A minibinder against a Bacteroidota outer membrane beta-barrel

The binder covers a patch of beta strands and neighbouring loops on an outer membrane beta-barrel domain protein from Bacteroidota. The surface mixes aromatic and aliphatic side chains with glycines and some polar groups, and the 94-residue binder meets it mainly with its first and third helices. All structures and binding effects here come from computation, not from laboratory measurement.

Target sequence: MLTSISILKAQETATVEVKNPPVIVETVFGDKALGFQTNFQKKLTSAPKFGIFAVSDIIGTWDKDDTDGFMVQGNITYEFAQNLNLMGGFHMATGVDIRPAVGVIYSKGSPDYVIVFNPRYYIDDNGEMEAFLMGEYKPKLSENWRFYSKIQAMYAALTNEGNPHTRSYLRLRAGVNYNEISFGLASNFEYFGSPKFNQNNFGLFVSTALF

Starting binder: GDDDDDDDEEKKKKKKKRFELGIEAQKLLLQLAKLIDSPSSDKDNPPPRRADAAELKQEASNRFFSIIAYMRKNNPKHDGVFDIFTAFFKELMS

Backbone model:
């Protein structure tokens, strides 16, 4: 993989335009927690079939006895077909140590919408499968204003017998977008472990797109 | 000296350090965005001065290797993953 990136850099003799999505930074001011997330997906100018997909997600609960949250993932991506990337990387989160991860990313977008579907597999003794889905819809209301809505959903289970649930969530956003800034209402429904213990966070969000 | 691993203060310190890792990862991602998008993406926007770009690369490298060092210390069974990511990052900065 790394040798391929170096070879592509050496072979590139013409200007290549790479259209990367912006970095998305979001803060959630919730009744149970303050959330801060950075989402990063960029293709490399010198090797445009390769990219980086990374997320850092931090959840600081107001009650010190409640579950804090953090998740960091970093993935090298390779575009093998239009809108389709292989990914390989690592994942680390509250309650789990770092694990290698592999997966496929389907992503498609326009100024009005973005759709992402990311099935993943975590390589450890038991194995774990995860499916992530995101849909964002931002139809134009006026020259500088858009409606803003987003759904994020994830379900994960171990791959051993019985496929016990490890984590799932439904995260919703609804509001408005003014140029690079989106804001409105946020609802996070979170479920943990085989008993699916529920922990929610409701409040306001502000996000910005950094080009 | 003699340290007991059952101290609640030590568990709180580990929790705080992991949370700070998430913050450091977010800072690294913002630095990488500047390196990937700004300096080399458009002939109508001149590249940054050589000194500014080198300084940004050095700062991003310092942060990356600090993060990786923490991860290796706390998760040595995955040294192979860290080796792959380190090699990729070095190529990216080269």
């Amino acid at each position: 993989m790394l040798t391929s990136i170096s070879i592509l850099k050496a072979q590139e003799t013409a200007t290549v335009e790479v259209k990367n999505p912006p970095v998305i930074v979001e803060t959630v001011f919730g009744d149970k927690a303050l959330g801060f997330q950075t989402n990063f997906q960029k293709k490399l100018t010198s090797a445009p079939k390769f990219g980086i997909f990374a997320v850092s997600d931090i959840i600081g609960t107001w009650d010190k006895d409640d579950t804090d949250g953090f998740m960091v993932q970093g993935n090298i991506t390779y575009e093998f077909a239009q809108n389709l990337n292989l990914m390989g990387g690592f994942h680390m989160a509250t309650g789990v140590d770092i694990r290698p991860a592999v997966g496929v990313i389907y992503s498609k977008g326009s100024p009005d919408y973005v759709i992402v579907f990311n099935p993943r597999y975590y390589i450890d003794d038991n194995g774990e499968m995860e499916a992530f889905l995101m849909g964002e819809y931002k139809p134009k209301l006026s020259e500088n204003w858009r409606f803003y809505s987003k759904i994020q959903a994830m379900y994960a289970a171990l791959t051993n017998e019985g496929n016990p649930h490890t984590r799932s969530y439904l995260r919703l956003r609804a509001g408005v977008n003014y140029n690079e800034i989106s804001f409105g209402l946020a609802s996070n429904f979170e479920y943990f472990g085989s008993p699916k213990f529920n922990q929610n966070n409701f409040g306001l969000f502000v996000s910005t797109a950094l080009f | 000296g003699d340290d007991d691993d059952d101290d609640d203060e030590e568990k709180k310190k580990k929790k705080k350090k992991r949370f700070e890792l998430g913050i450091e990862a977010q800072k690294l991602l913002l630095q990488l965005a500047k390196l990937i998008d700004s300096p080399s993406s458009d002939k109508d926007n001149p590249p940054p001065r050589r000194a500014d770009a080198a300084e940004l690369k050095q700062e991003a490298s310092n942060r990356f290797f600090s993060i990786i060092a923490y991860m290796r210390k706390n998760n040595p069974k995955h040294d192979g993953v860290f080796d792959i990511f380190t090699a990729f990052f070095k190529e990216l900065m080269s």

Each candidate is made from the running best, initially the starting binder, and compared with it.

In the binder's third helix, Glu91 hydrogen-bonds to target Ser6 and Leu92 rests against target Leu44. Do Glu91Tyr and Leu92Ile together give better predicted affinity? Yes, and this candidate becomes the running best. The binder shifts, both new residues reach target Phe50, and Ile92 also meets target Leu44 and Ile76. Fuller burial of this greasy patch probably helps, though neither mutation can be credited alone.

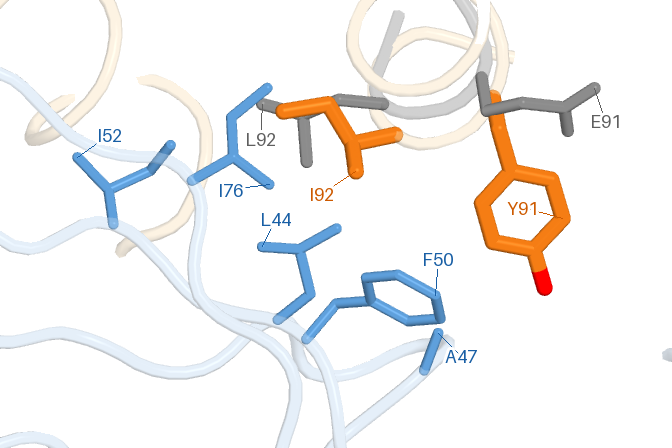
Glu91Tyr and Leu92Ile near target Leu44, Phe50 and Ile76, with the old binder overlaid on the new pose, old side chains gray, new ones orange and target residues blue. Each close-up shows one of several predicted models, with close polar atoms joined by dashes; a bond that most other predictions lack is treated as absent in the text.

Binder Gln26, in the first helix, hydrogen-bonds to target Ser56. How should Gln26Glu rank against the running best? Far below it in predicted binding, with no reliable placement on the target. Glutamate has a similar shape but cannot donate a hydrogen bond, and its charge may be costly to bury.

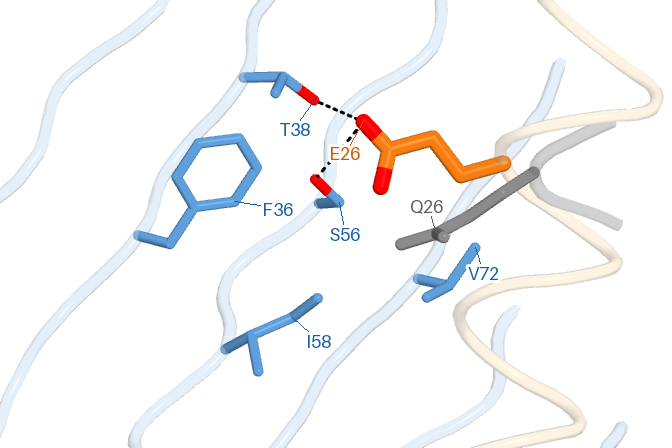
Gln26Glu with target Phe36, Thr38, Ser56, Ile58 and Val72.

Binder Val81, in the third helix, touches target Ile123. Is it true that Val81Ile and the running best are predicted to bind about equally? It is, and the mutation is set aside. Ile81 keeps the same partner, so the extra carbon seems to add little here.

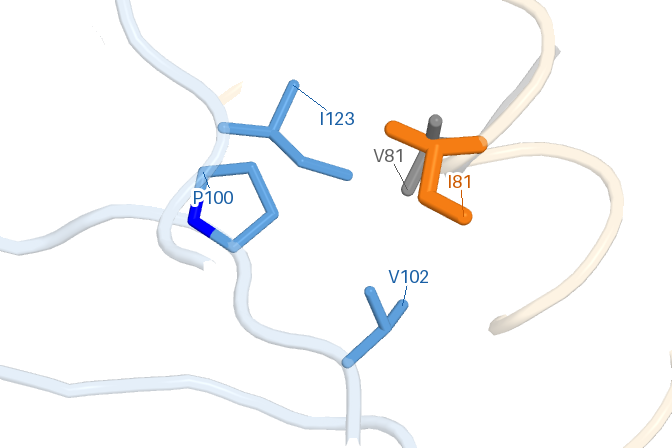
Val81Ile with target Pro100, Val102 and Ile123.

Gln26Leu puts a hydrocarbon in place of the binder amide that bonds to target Ser56. Does predicted affinity rise or fall? It falls steeply, and the binder has no dependable pose. Since charged and nonpolar replacements both fare badly, the site probably needs glutamine's neutral hydrogen-bonding group.

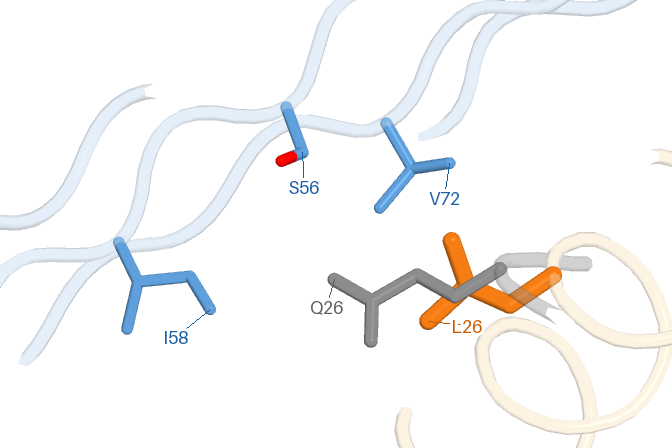
Gln26Leu with target Ser56, Ile58 and Val72.

Binder Arg18, in the first helix, lies against target Phe70 and the loop from Gly95 to Asp97. Does Arg18Val weaken or strengthen predicted binding? It weakens it. Val18 keeps only Phe70, and the binder shifts, parting its Ala25 from target Phe90 and its Leu29 from target Gly74. Valine's branching close to the backbone may suit this helical position poorly.

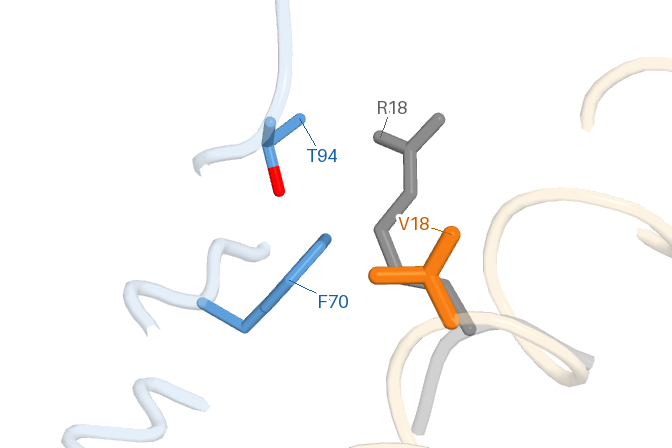
Arg18Val near target Phe70 and Thr94, with the old binder overlaid on the new pose.

Binder Ala25, in the first helix, touches target Phe90, while binder His78, in a loop, touches target Ile123. Do Ala25Val and His78Lys improve on the running best? No, computed affinity is poorer. Val25 meets target Val72 instead, and Lys78 finds no lasting partner. Crowding at 25 or the lost contact at 78 could be responsible.

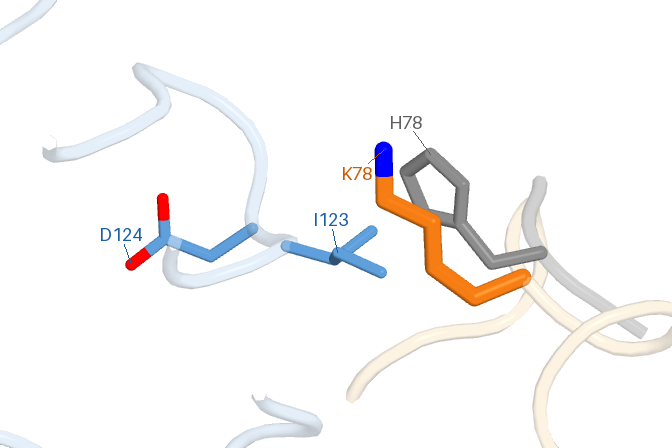
His78Lys with target Ile123 and Asp124.

Binder Ala33, in the first helix, sits against target Phe40 and Lys42, and binder Ile67, in the second, only grazes target Ile98. Where should Ala33Val with Ile67Val rank? Far below the running best in predicted binding, with no trustworthy pose. Valine may be too bulky at 33, but trimming 67 could also disturb the binder's own fold.

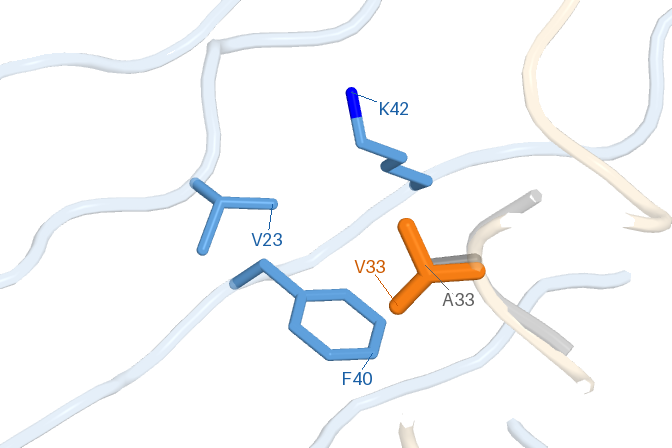
Ala33Val with target Val23, Phe40 and Lys42.

Binder Ile36, in the first helix, nestles among target Lys42, Leu44 and Ile52. True or false: Ile36Tyr leaves predicted binding about the same? False; it is much worse, and the model cannot settle on a placement. A long ring ending in a hydroxyl probably fits badly where a compact hydrocarbon sat.

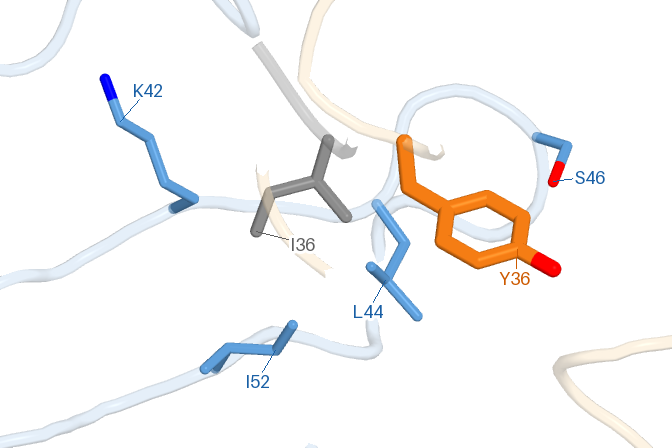
Ile36Tyr with target Lys42, Leu44, Ser46 and Ile52.

Ile36Gln alters that same nonpolar contact, and Tyr70Lys replaces a ring in the binder's second helix that hydrogen-bonds to target Asp97 and leans on Ile98. Does the pair gain or lose predicted affinity? It loses a great deal, leaving the pose uncertain. Both mutations trade greasy surface for polar groups, a plausible cost, but their shares cannot be separated.

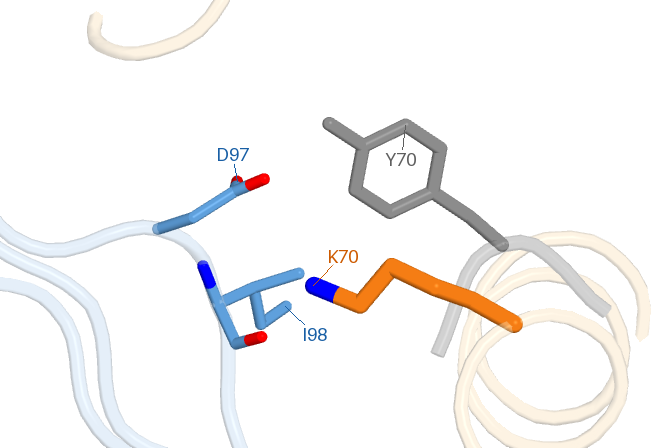
Tyr70Lys near target Asp97 and Ile98, with the variant overlaid on the earlier design's pose.

Arg18Ser shortens the binder side chain that spans target Phe70 and Gly95 to Asp97. Is predicted binding weakened or strengthened? Neither; it holds about steady, and the running best stays. Ser18 retains only Phe70, while binder Lys77 gains a salt bridge to target Asp125. Valine loses the same loop contacts, so their loss alone cannot explain its poorer showing.

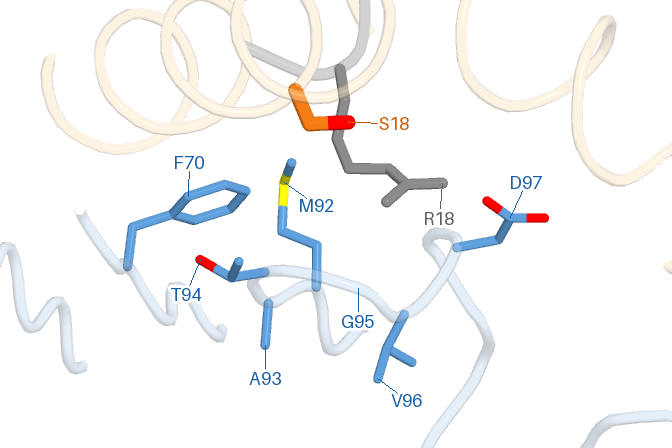
Arg18Ser with target Phe70 and the stretch from Met92 to Asp97.

Binder Leu29, in the first helix, fills the space between target Phe40, Ala54, Gly74 and Phe90. Does Leu29Asp offer better predicted affinity? No, it is far poorer, and no convincing pose emerges. The small alanine and glycine leave a nonpolar hollow between the rings, where aspartate would presumably shed water without finding a countercharge.

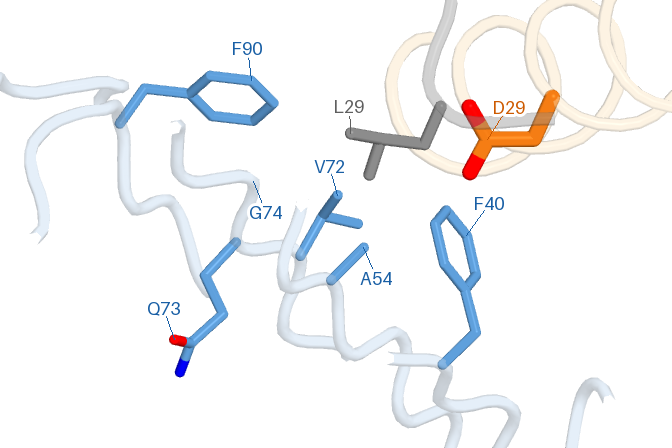
Leu29Asp near target Phe40, Ala54, Gly74 and Phe90, with the variant overlaid on the earlier design's pose.

Binder Leu21, in the first helix, contacts target Met92 and Ile98, and binder Val81 contacts target Ile123. How should Leu21Ile with Val81Ile rank? Far above the running best in predicted binding, so both mutations are carried forward. Ile21 keeps only Ile98, while Ile81 touches target Pro100 as well as Ile123. Val81Ile alone is neutral, which points to Leu21Ile or the combination, although these modest contact changes hardly explain so large a gain.

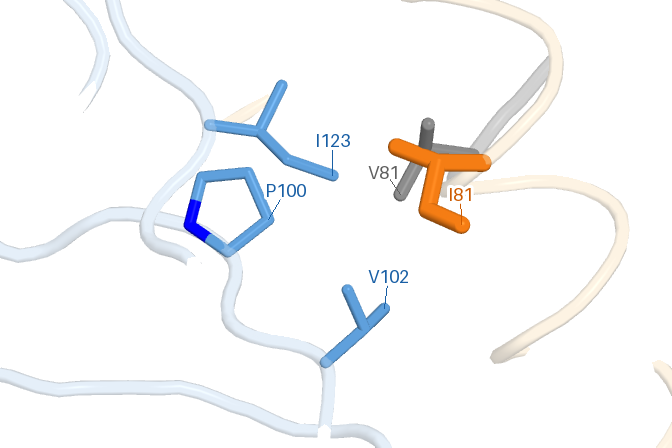
Val81Ile, from the paired candidate, with target Pro100, Val102 and Ile123.

Binder Leu35, in the first helix, has no persistent contact with the target. Is it true that Leu35Ile is expected to bind about as well as the running best? Yes, and it is not adopted. Ile35 also stays clear of the target, which likely explains the indifference.

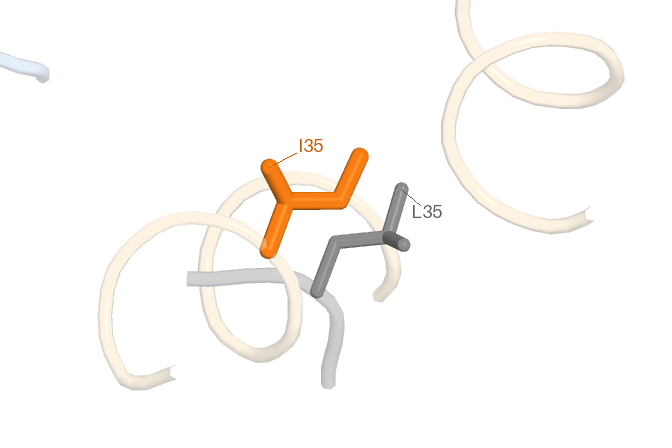
Leu35Ile, with no target residue near enough to be drawn.

In the binder's third helix, Ile81 touches target Pro100 and Ile123, and Phe89 touches target Ile76. Do Ile81Val and Phe89Met gain or lose predicted affinity? They lose heavily. The binder shifts, Val81 keeps only Pro100, and Met89 makes no steady contact. Thinner nonpolar packing is a likely cause, though either mutation or both could be behind it.

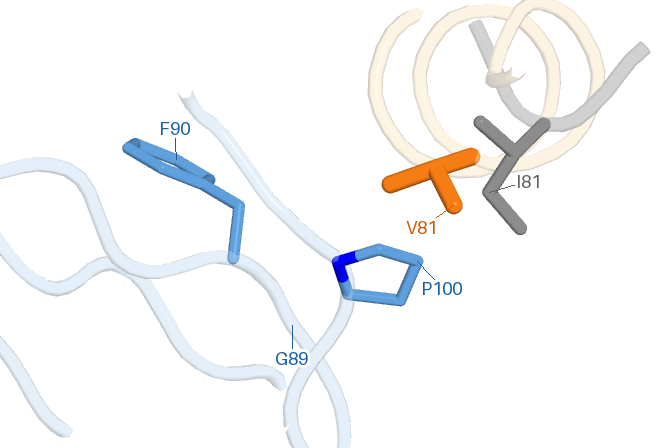
Ile81Val near target Gly89, Phe90 and Pro100, with the old binder overlaid on the new pose.

Binder Pro39, in the first helix, just brushes target Val18. Does Pro39Glu weaken or strengthen predicted binding? It strengthens it, and the candidate becomes the running best. Glu39 only skims target Thr45 and Ser46, but the binder shifts and its Arg18 gains a hydrogen bond to the backbone of target Thr94. Removing proline may let the helix settle differently, so the benefit is probably indirect.

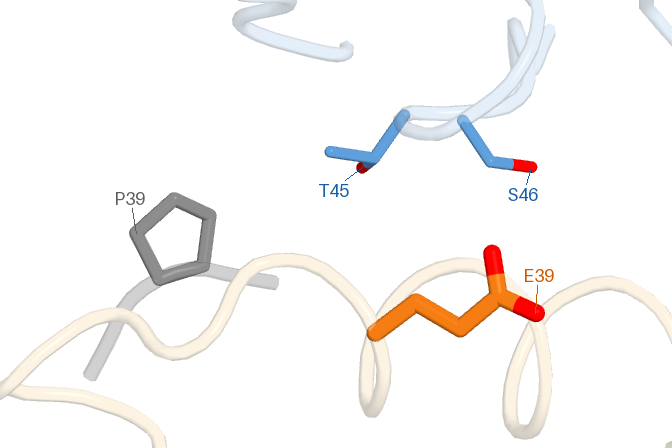
Pro39Glu near target Thr45 and Ser46, with the old binder overlaid on the new pose.

The best design overall carries Leu21Ile, Pro39Glu, Val81Ile, Glu91Tyr and Leu92Ile. It is predicted to bind far better than the starting binder, with a confidently modelled interface.

Final binder: GDDDDDDDEEKKKKKKKRFEIGIEAQKLLLQLAKLIDSESSDKDNPPPRRADAAELKQEASNRFFSIIAYMRKNNPKHDGIFDIFTAFFKYIMS

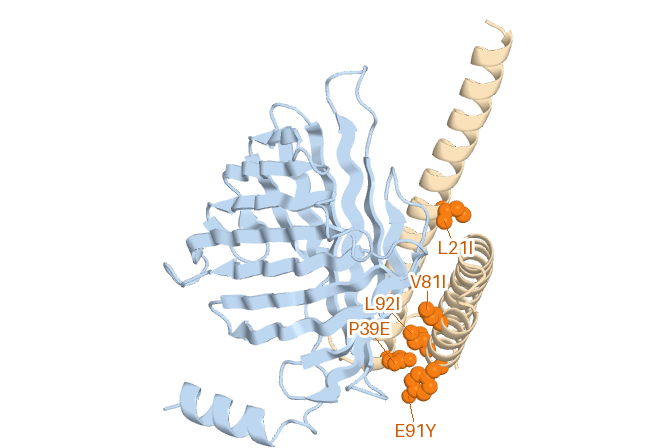
The whole final complex, with the target pale blue, the binder pale orange and side chains that differ from the start as orange spheres.

The predictions favor a largely nonpolar binder face with a well-placed polar contact. The first helix needs Gln26 bonding to target Ser56, Leu29 in the hollow by target Phe40, Ala54 and Gly74, and compact Ile36 against target Leu44 and Ile52. Binder Tyr91 and Ile92 are favored together around target Leu44, as are Ile21 near target Met92 and Ile81 near target Pro100. Glutamate is preferred to proline at binder position 39, while 18 tolerates serine and 35 isoleucine.

The predictions argue against glutamate or leucine at binder position 26, aspartate at 29, tyrosine at 36 and valine at 18. On the weaker evidence of paired mutations, they also favor keeping binder Ala25 and Ala33 small and retaining Ile67, Tyr70, His78 and Phe89.